The target is a response regulator from Halobacteria, possibly a single domain of the full protein.

Target sequence: MTTTETPDRAVDERRAEHIRVLLVDDSPDYLDALAGVLGGRYPDIEVSTATSAPDAFTVLNEEPVDCIVSDYRMPSVDGLEFLSAVRDEYPNTSFIMFTNKGNETVEGEAAAIGATDYLRKAGDVGGTDRLVERIRDAVGTGA

Starting minibinder: SRLRRRARKLARKMKKLPLYSYAEIEELKDEFPDLVEAYEAEGTEDEVEDAKQFYNVSLEKIEIVYEERAAQ

Here is the predicted structure of the unmutated complex.
């Protein structure tokens, strides 16, 4: 006797589903503050942090990650190098480049390597709401 | 450097935010513009941008504390 599954998932989105986000930035103070805002204000967001590309890969190796949000300027392995390495091992994980400098060259290179999105850390419009909207769009949960 | 020490002190205060009175939080908020100005005068472009990012997200964290307390 086999269990018949009749999913009715199309009717209703699961409100308890969590998006697992890895924030990567070389500033631990900024990361702590941003993780606190995301985890505290958005109950569907679970946050892990890493201060370097090698630390980020340790997290990726140990836990599921739905979306990476990475700064560009980091010592040793910058965000473009990190993105390239991520695409070699995690071709389908969402990756948002999140940086405070507008640079058409960096944006174009990120897109060419396979970034899911590129977002500026513009500090005045919507705060972290805009980042969360882009995270949700990137993982396909819709808002 | 002196600016990095000042930023670290401020970050440590931010970790203790739930323990602060409203008056102490307002004093803490006032330290951020002065830090950003100091970086604008003496820091690299990257350091200035980092300080501004830290300030902006710290204000959001403070707002969360206010919202949580108002809900009690």
């Amino acid at each position: 006797m086999t269990t018949t599954e009749t999913p009715d998932r199309a009717v209703d989105e699961r409100r308890a589903e969590h998006i697992r986000v890895l924030l990567v930035d070389d500033s631990p103070d900024y990361l702590d503050a941003l993780a606190g805002v995301l985890g505290g204000r958005y109950p569907d967001i679970e946050v892990s942090t890493a201060t370097s590309a090698p630390d980020a890969f340790t997290v990726l190796n140990e836990e599921p990650v739905d979306c990476i949000v990475s700064d560009y300027r980091m010592p040793s392995v910058d965000g473009l190098e990190f993105l390239s390495a991520v695409r070699d091992e995690y071709p389908n994980t969402s990756f948002i480049m999140f940086t405070n400098k507008g640079n058409e060259t960096v944006e174009g290179e990120a897109a060419a390597i396979g970034a899911t999105d590129y977002l500026r850390k513009a500090g005045d419009v919507g705060g972290t709401d805009r980042l969360v909207e882009r995270i949700r769009d990137a993982v396909g949960t819709g808002a | 450097s002196r600016l990095r020490r000042r930023a670290r002190k401020l970050a440590r205060k931010m970790k203790k935010l739930p323990l602060y009175s409203y008056a102490e939080i307002e004093e803490l908020k006032d330290e951020f513009p002065d830090l950003v100005e100091a970086y604008e005068a003496e820091g690299t472009e990257d350091e200035v941008e980092d300080a501004k990012q830290f300030y902006n997200v710290s204000l959001e964290k403070i707002e969360i504390v206010y919202e949580e307390r108002a809900a009690q």

All structures here are computer models, and every binding outcome is a prediction drawn from them rather than a measurement.

The first variant mutates Lys15 to Leu in helix 1 of the binder, where the lysine only grazes the target's Asp32. Predicted affinity declines from the running best, here the starting design. The variant has no reliable docked position, so its contacts cannot be read. A positive charge near Asp32 may be useful even without close contact, and leucine cannot supply one.

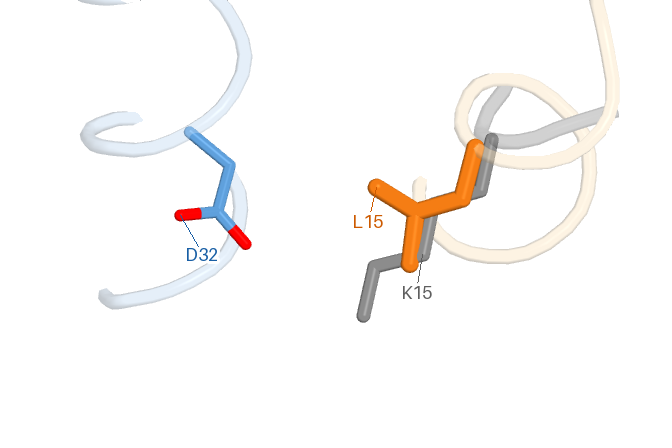
Lys15 to Leu near the target's Asp32, with the old side chain in gray, the new one in orange and target residues in blue. Each close-up shows one of several predicted models, with close polar atoms joined by dashes; the description keeps to bonds found in a majority of the models.

Lys61, in helix 3 of the binder, forms a salt bridge with the target's Asp32. Once Lys61 is changed to Leu, binding is expected to increase greatly. Leu61 lies against Gly36 and Val37 on a target helix, and the binder's Glu49 picks up contact with the target's Lys101. Glycine leaves an open patch on a helix, and covering it and the neighboring valine with a nonpolar side chain is probably worth more than an exposed salt bridge. Leu61 is carried forward.

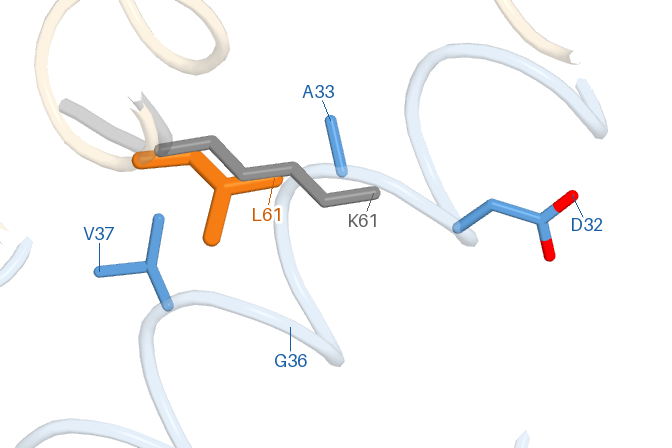
Lys61 to Leu, with the target's Asp32, Ala33, Gly36 and Val37.

Next door, the binder's Glu60 rests against the target's Val37 and Thr128 and hydrogen bonds to the threonine. With Glu60 mutated to Leu, the binder is predicted to bind far more weakly than the running best. The leucine settles among the target's Tyr30, Ala33, Leu34 and Val37, and the binder shifts. Its Asn56 gains contacts with the target's Tyr30 and Asn100, but its Ala11 and Lys15 lose the target's Asp29 and Asp32. The new nonpolar packing apparently cannot make up for the lost polar anchor and the contacts lost from helix 1.

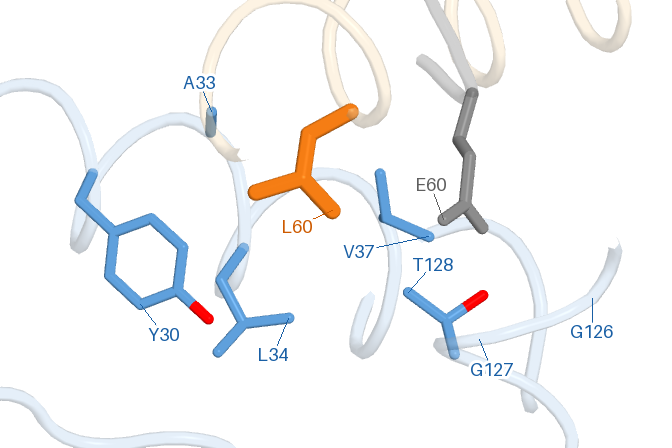
Glu60 to Leu, with target residues including Tyr30, Leu34, Val37 and Thr128.

Gln53, earlier in helix 3, sits against the target's Tyr30 and Lys121. For the binder carrying Gln53 to Tyr, modeled association is disfavored relative to the running best. The ring keeps both neighbors and also reaches the target's Phe98 and Ala122. The binder's Asp50 gains a hydrogen bond to the target's Asn100, while Phe54 gains and Val57 loses contact with the target's Tyr30. The bulkier residue may disturb the fit around Tyr30, so that touching more of the target brings no benefit.

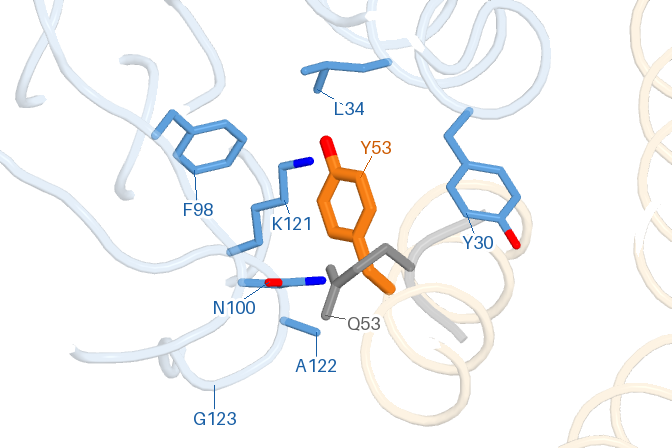
Gln53 to Tyr, with target residues including Tyr30, Phe98, Lys121 and Ala122.

Mutating the binder's Glu60 to Lys reverses the charge of the side chain that contacts the target's Val37 and Thr128. This variant shows much poorer predicted binding, and the model finds no dependable placement for it. A likely reason is that lysine cannot accept hydrogen bonds as a carboxylate does, and its charge may also be unwelcome near the target's Arg41.

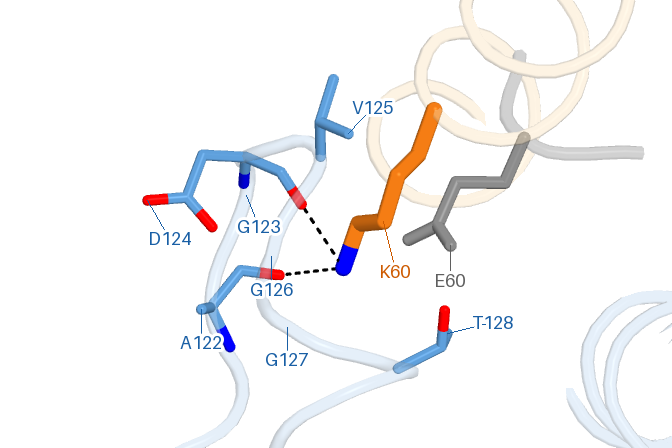
Glu60 to Lys, with the target stretch from Ala122 to Thr128.

Glu60 to Ser puts a short, neutral hydroxyl side chain in place of the same contacts with the target's Val37 and Thr128. Predicted affinity falls steeply from the running best. Ser60 touches only Val37, and the binder's Glu49 loses the target's Lys101. Serine is probably too short to reach Thr128, which suggests that polarity alone is not enough here.

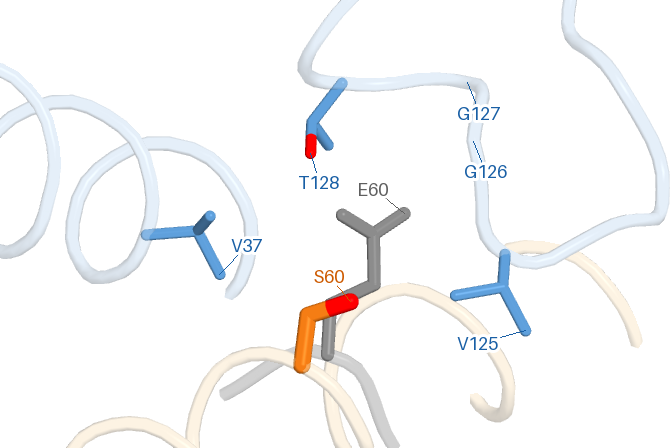
Glu60 to Ser, with the target's Val37 and Val125 to Thr128.

The binder's Ser58, in the middle of helix 3, just brushes the target's Ala33. Once Ser58 becomes Pro, binding is expected to decrease sharply. No trustworthy arrangement of the complex emerges. Proline lacks the backbone NH needed for helical hydrogen bonding, so it probably distorts the helix that carries most of the interface.

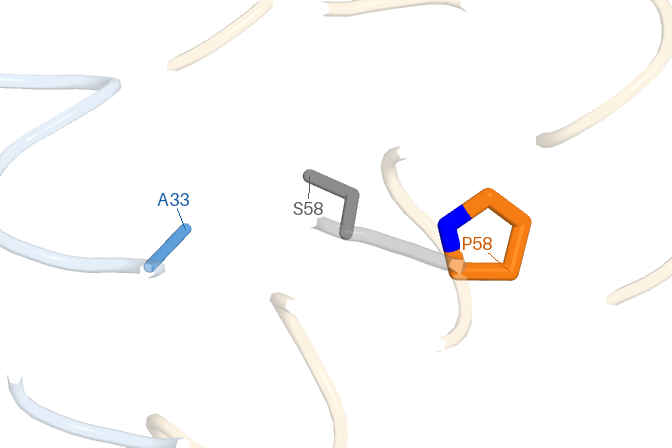
Ser58 to Pro beside the target's Ala33, with the variant overlaid on the earlier design's pose.

Ile64, farther along helix 3, contacts the target's Val37 and Arg41. With Ile64 mutated to Val, the binder is predicted to bind far more strongly than the running best. Val64 keeps both contacts and adds the target's Gly40. The binder's Lys15, Glu49 and Phe54 give up packing against the target's Asp32, Lys101 and Ala33, respectively. Valine is one carbon smaller and still nonpolar, which may let the two helices sit more closely at this end. Val64 joins Leu61 in the running best.

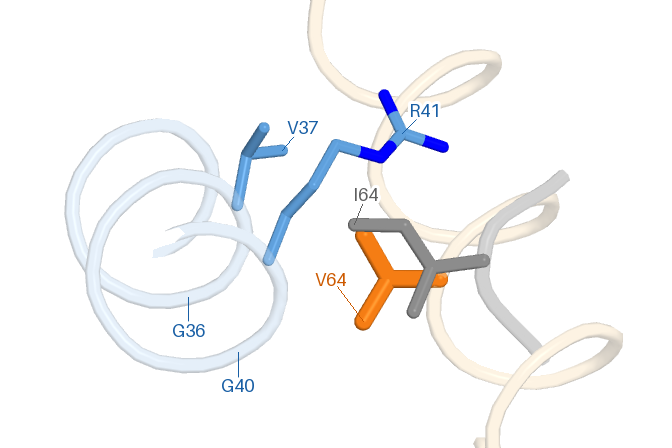
Ile64 to Val, with the target's Gly36, Val37, Gly40 and Arg41.

In this running best, the binder's Glu49 hydrogen bonds to Asn100 in a target loop. For the binder carrying Glu49 to Tyr, modeled association is strongly disfavored. The tyrosine finds no lasting partner and the binder moves: its Asp46 loses the target's Lys101, Gln53 its hydrogen bond to the target's Ala122 backbone, and Glu60 its contact with the target's Val125. Glu49 seems to help hold this end of helix 3 against the loops, a job the aromatic ring does not take over.

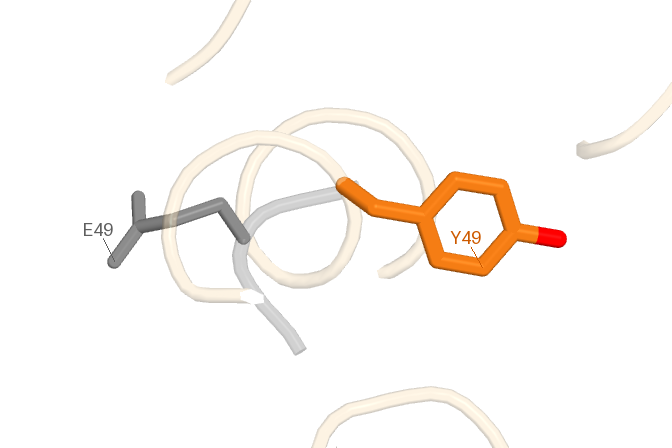
Glu49 to Tyr, with the old binder overlaid on the new pose and no target residue near enough to draw.

The next mutation is Val64 to Arg, where the binder's valine meets the target's Val37, Gly40 and Arg41. This variant shows much poorer predicted binding. Arg64 retains only Gly40, the binder's Glu60 loses a salt bridge to the target's Arg41, and Leu61 comes off the target's Ala33. A long, positive side chain probably both crowds the site and repels Arg41, consistent with valine outdoing the larger isoleucine.

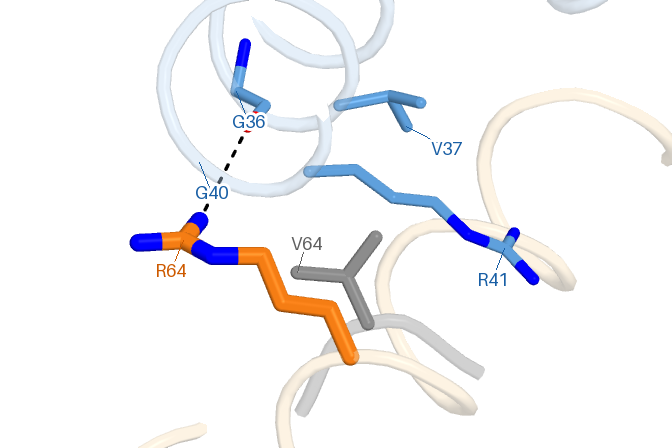
Val64 to Arg, with the target's Gly36, Val37, Gly40 and Arg41.

Ala7 to Thr alters a residue in binder helix 1 that has no consistent contact with the target. Predicted affinity hardly departs from the running best. Thr7 only skims the target's Asp29, presumably too lightly to matter, and Ala7 stays.

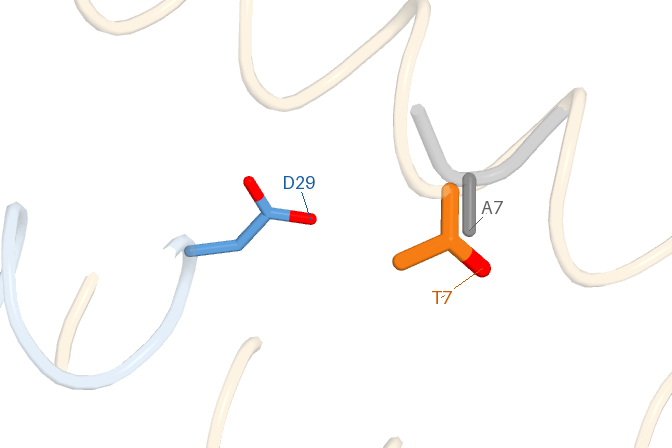
Ala7 to Thr, with the target's Asp29.

The binder's Phe54, in helix 3, leans on the target's Asp29. Once Phe54 is replaced by Asp, binding is expected to decrease relative to the running best. Asp54 makes only glancing contact with the target's Tyr30. The binder's Asn56 gains packing against the target's Gly123, but Glu60 loses its salt bridge to the target's Arg41. Removing the ring and putting a negative charge near Asp29 may both contribute.

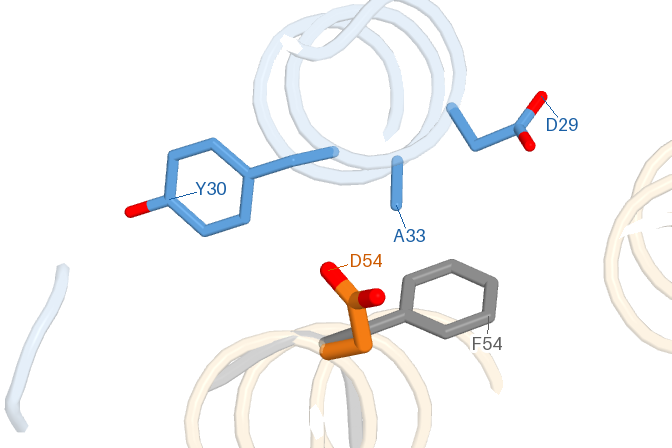
Phe54 to Asp, with the target's Asp29, Tyr30 and Ala33.

Glu60 to Leu is now made on the background containing Val64. Here the binder's glutamate lies against the target's Val37, Val125, Gly126 and Thr128, forms a salt bridge with Arg41, and hydrogen bonds to Thr128 and the backbone of Gly126 and Gly127. The variant is predicted to bind far more weakly than the running best, and its position on the target is uncertain. Backbone NH groups at the start of a helix, where Gly127 and Thr128 sit, are classic partners for a carboxylate. Leucine can satisfy neither them nor Arg41, which likely explains the loss.

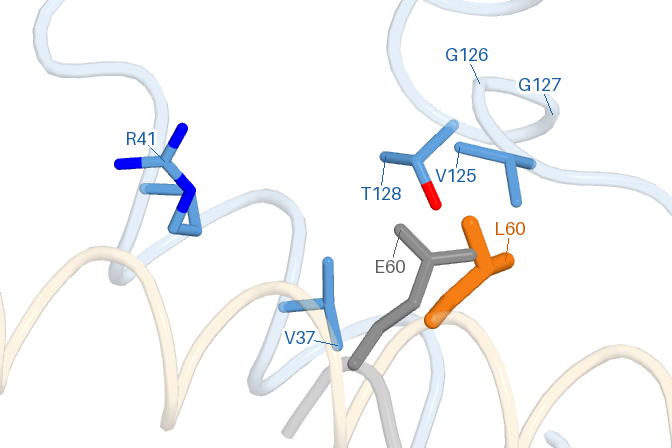
Glu60 to Leu, with the target's Val37, Arg41 and Val125 to Thr128.

Glu68, near the end of binder helix 3, is in faint contact with the target's Gly40. For the binder carrying Glu68 to Trp, modeled association is about on par with the running best. The tryptophan makes no persistent contact, although the binder's Glu49 gains packing against the target's Asn100. Position 68 appears to lie beyond the useful surface, and Glu68 stays.

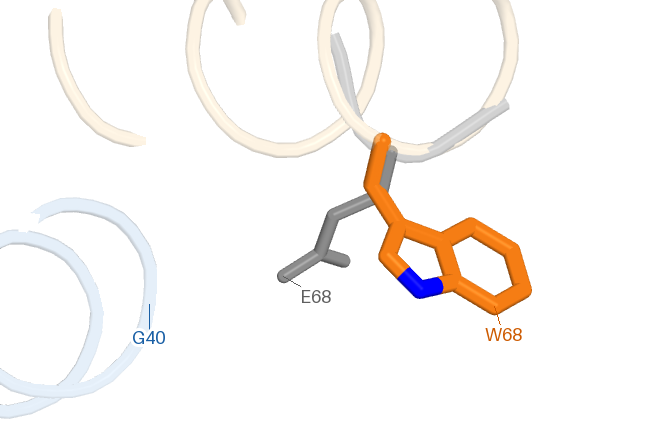
Glu68 to Trp, with the target's Gly40.

At the other end of helix 3, the binder's Asp46 lies against the target's Lys101. The Asp46 to Gln variant shows poorer predicted binding. Gln46 hydrogen bonds to the target's Arg73 instead, and the binder's Asp50 loses its salt bridge to Lys101. The acidic residues probably hold that lysine together, and a new neutral hydrogen bond does not seem to compensate.

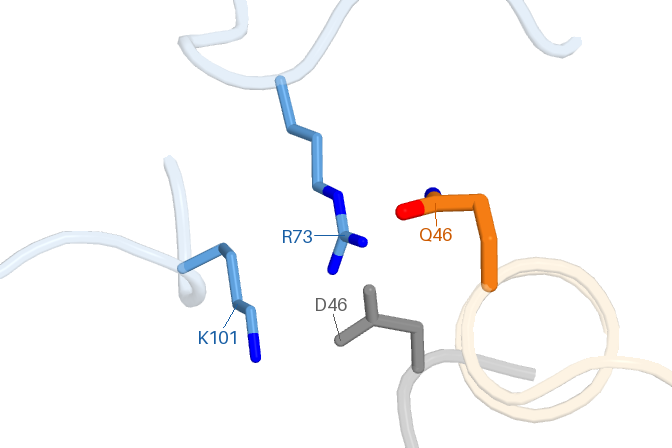
Asp46 to Gln, with the target's Arg73 and Lys101.

Glu60 to Asn places a shorter, neutral amide where the binder's glutamate engages the target's Val37, Arg41 and the stretch from Val125 to Thr128. Predicted affinity declines from the running best. Asn60 touches only Val37, and the binder's Gln53 loses its hydrogen bond to the target's Ala122 backbone. Together with leucine, lysine and serine, this suggests that the site needs glutamate's combination of reach and negative charge.

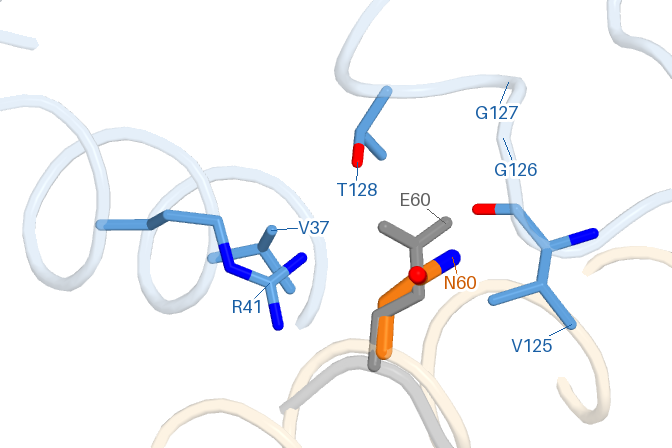
Glu60 to Asn, with the target's Val37, Arg41 and Val125 to Thr128.

The best design overall carries Lys61 to Leu and Ile64 to Val. It is predicted to bind far better than the starting design, and its interface is modeled with confidence.

Final minibinder: SRLRRRARKLARKMKKLPLYSYAEIEELKDEFPDLVEAYEAEGTEDEVEDAKQFYNVSLELIEVVYEERAAQ

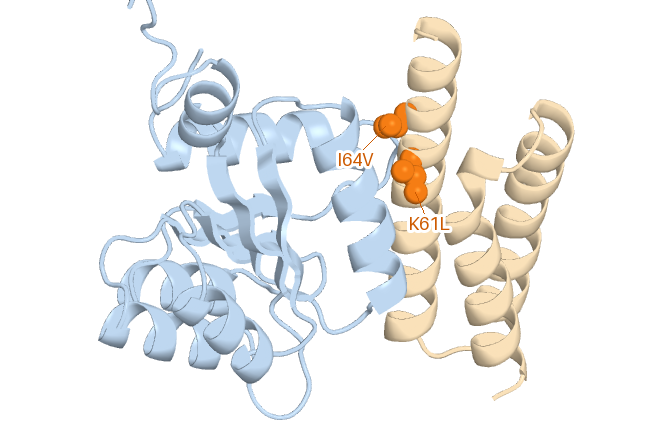
The whole final complex, with the target in pale blue, the binder in pale orange and the side chains that differ from the start as orange spheres.

Against this target, the predictions favor an unbroken helix 3 with a nonpolar face along the target helix running from Asp29 to Arg41. The binder's Phe54 covers Asp29, Val57 meets Tyr30, Ala33 and Leu34, Leu61 covers Ala33, Gly36 and Val37, and a compact Val64 fits against Val37, Gly40 and Arg41. Beside this strip, they favor glutamate at binder position 60, reaching the target's Arg41, Thr128 and the Gly126 and Gly127 backbone. Every replacement tried there lowers predicted binding.

Around that core, the models favor the binder's acidic Asp46, Glu49 and Asp50 facing the target's Asn100 and Lys101, Gln53 bonded to the target's Ala122 backbone, and Lys15 paired with the target's Asp32. The binder's Asn56, Leu59 and Glu67 also contact the target, though they are not varied here. The predictions argue against proline within helix 3, tyrosine at binder positions 49 or 53, aspartate at 54 and a long positive side chain at 64, while the changes tried at the peripheral positions 7 and 68 make little difference.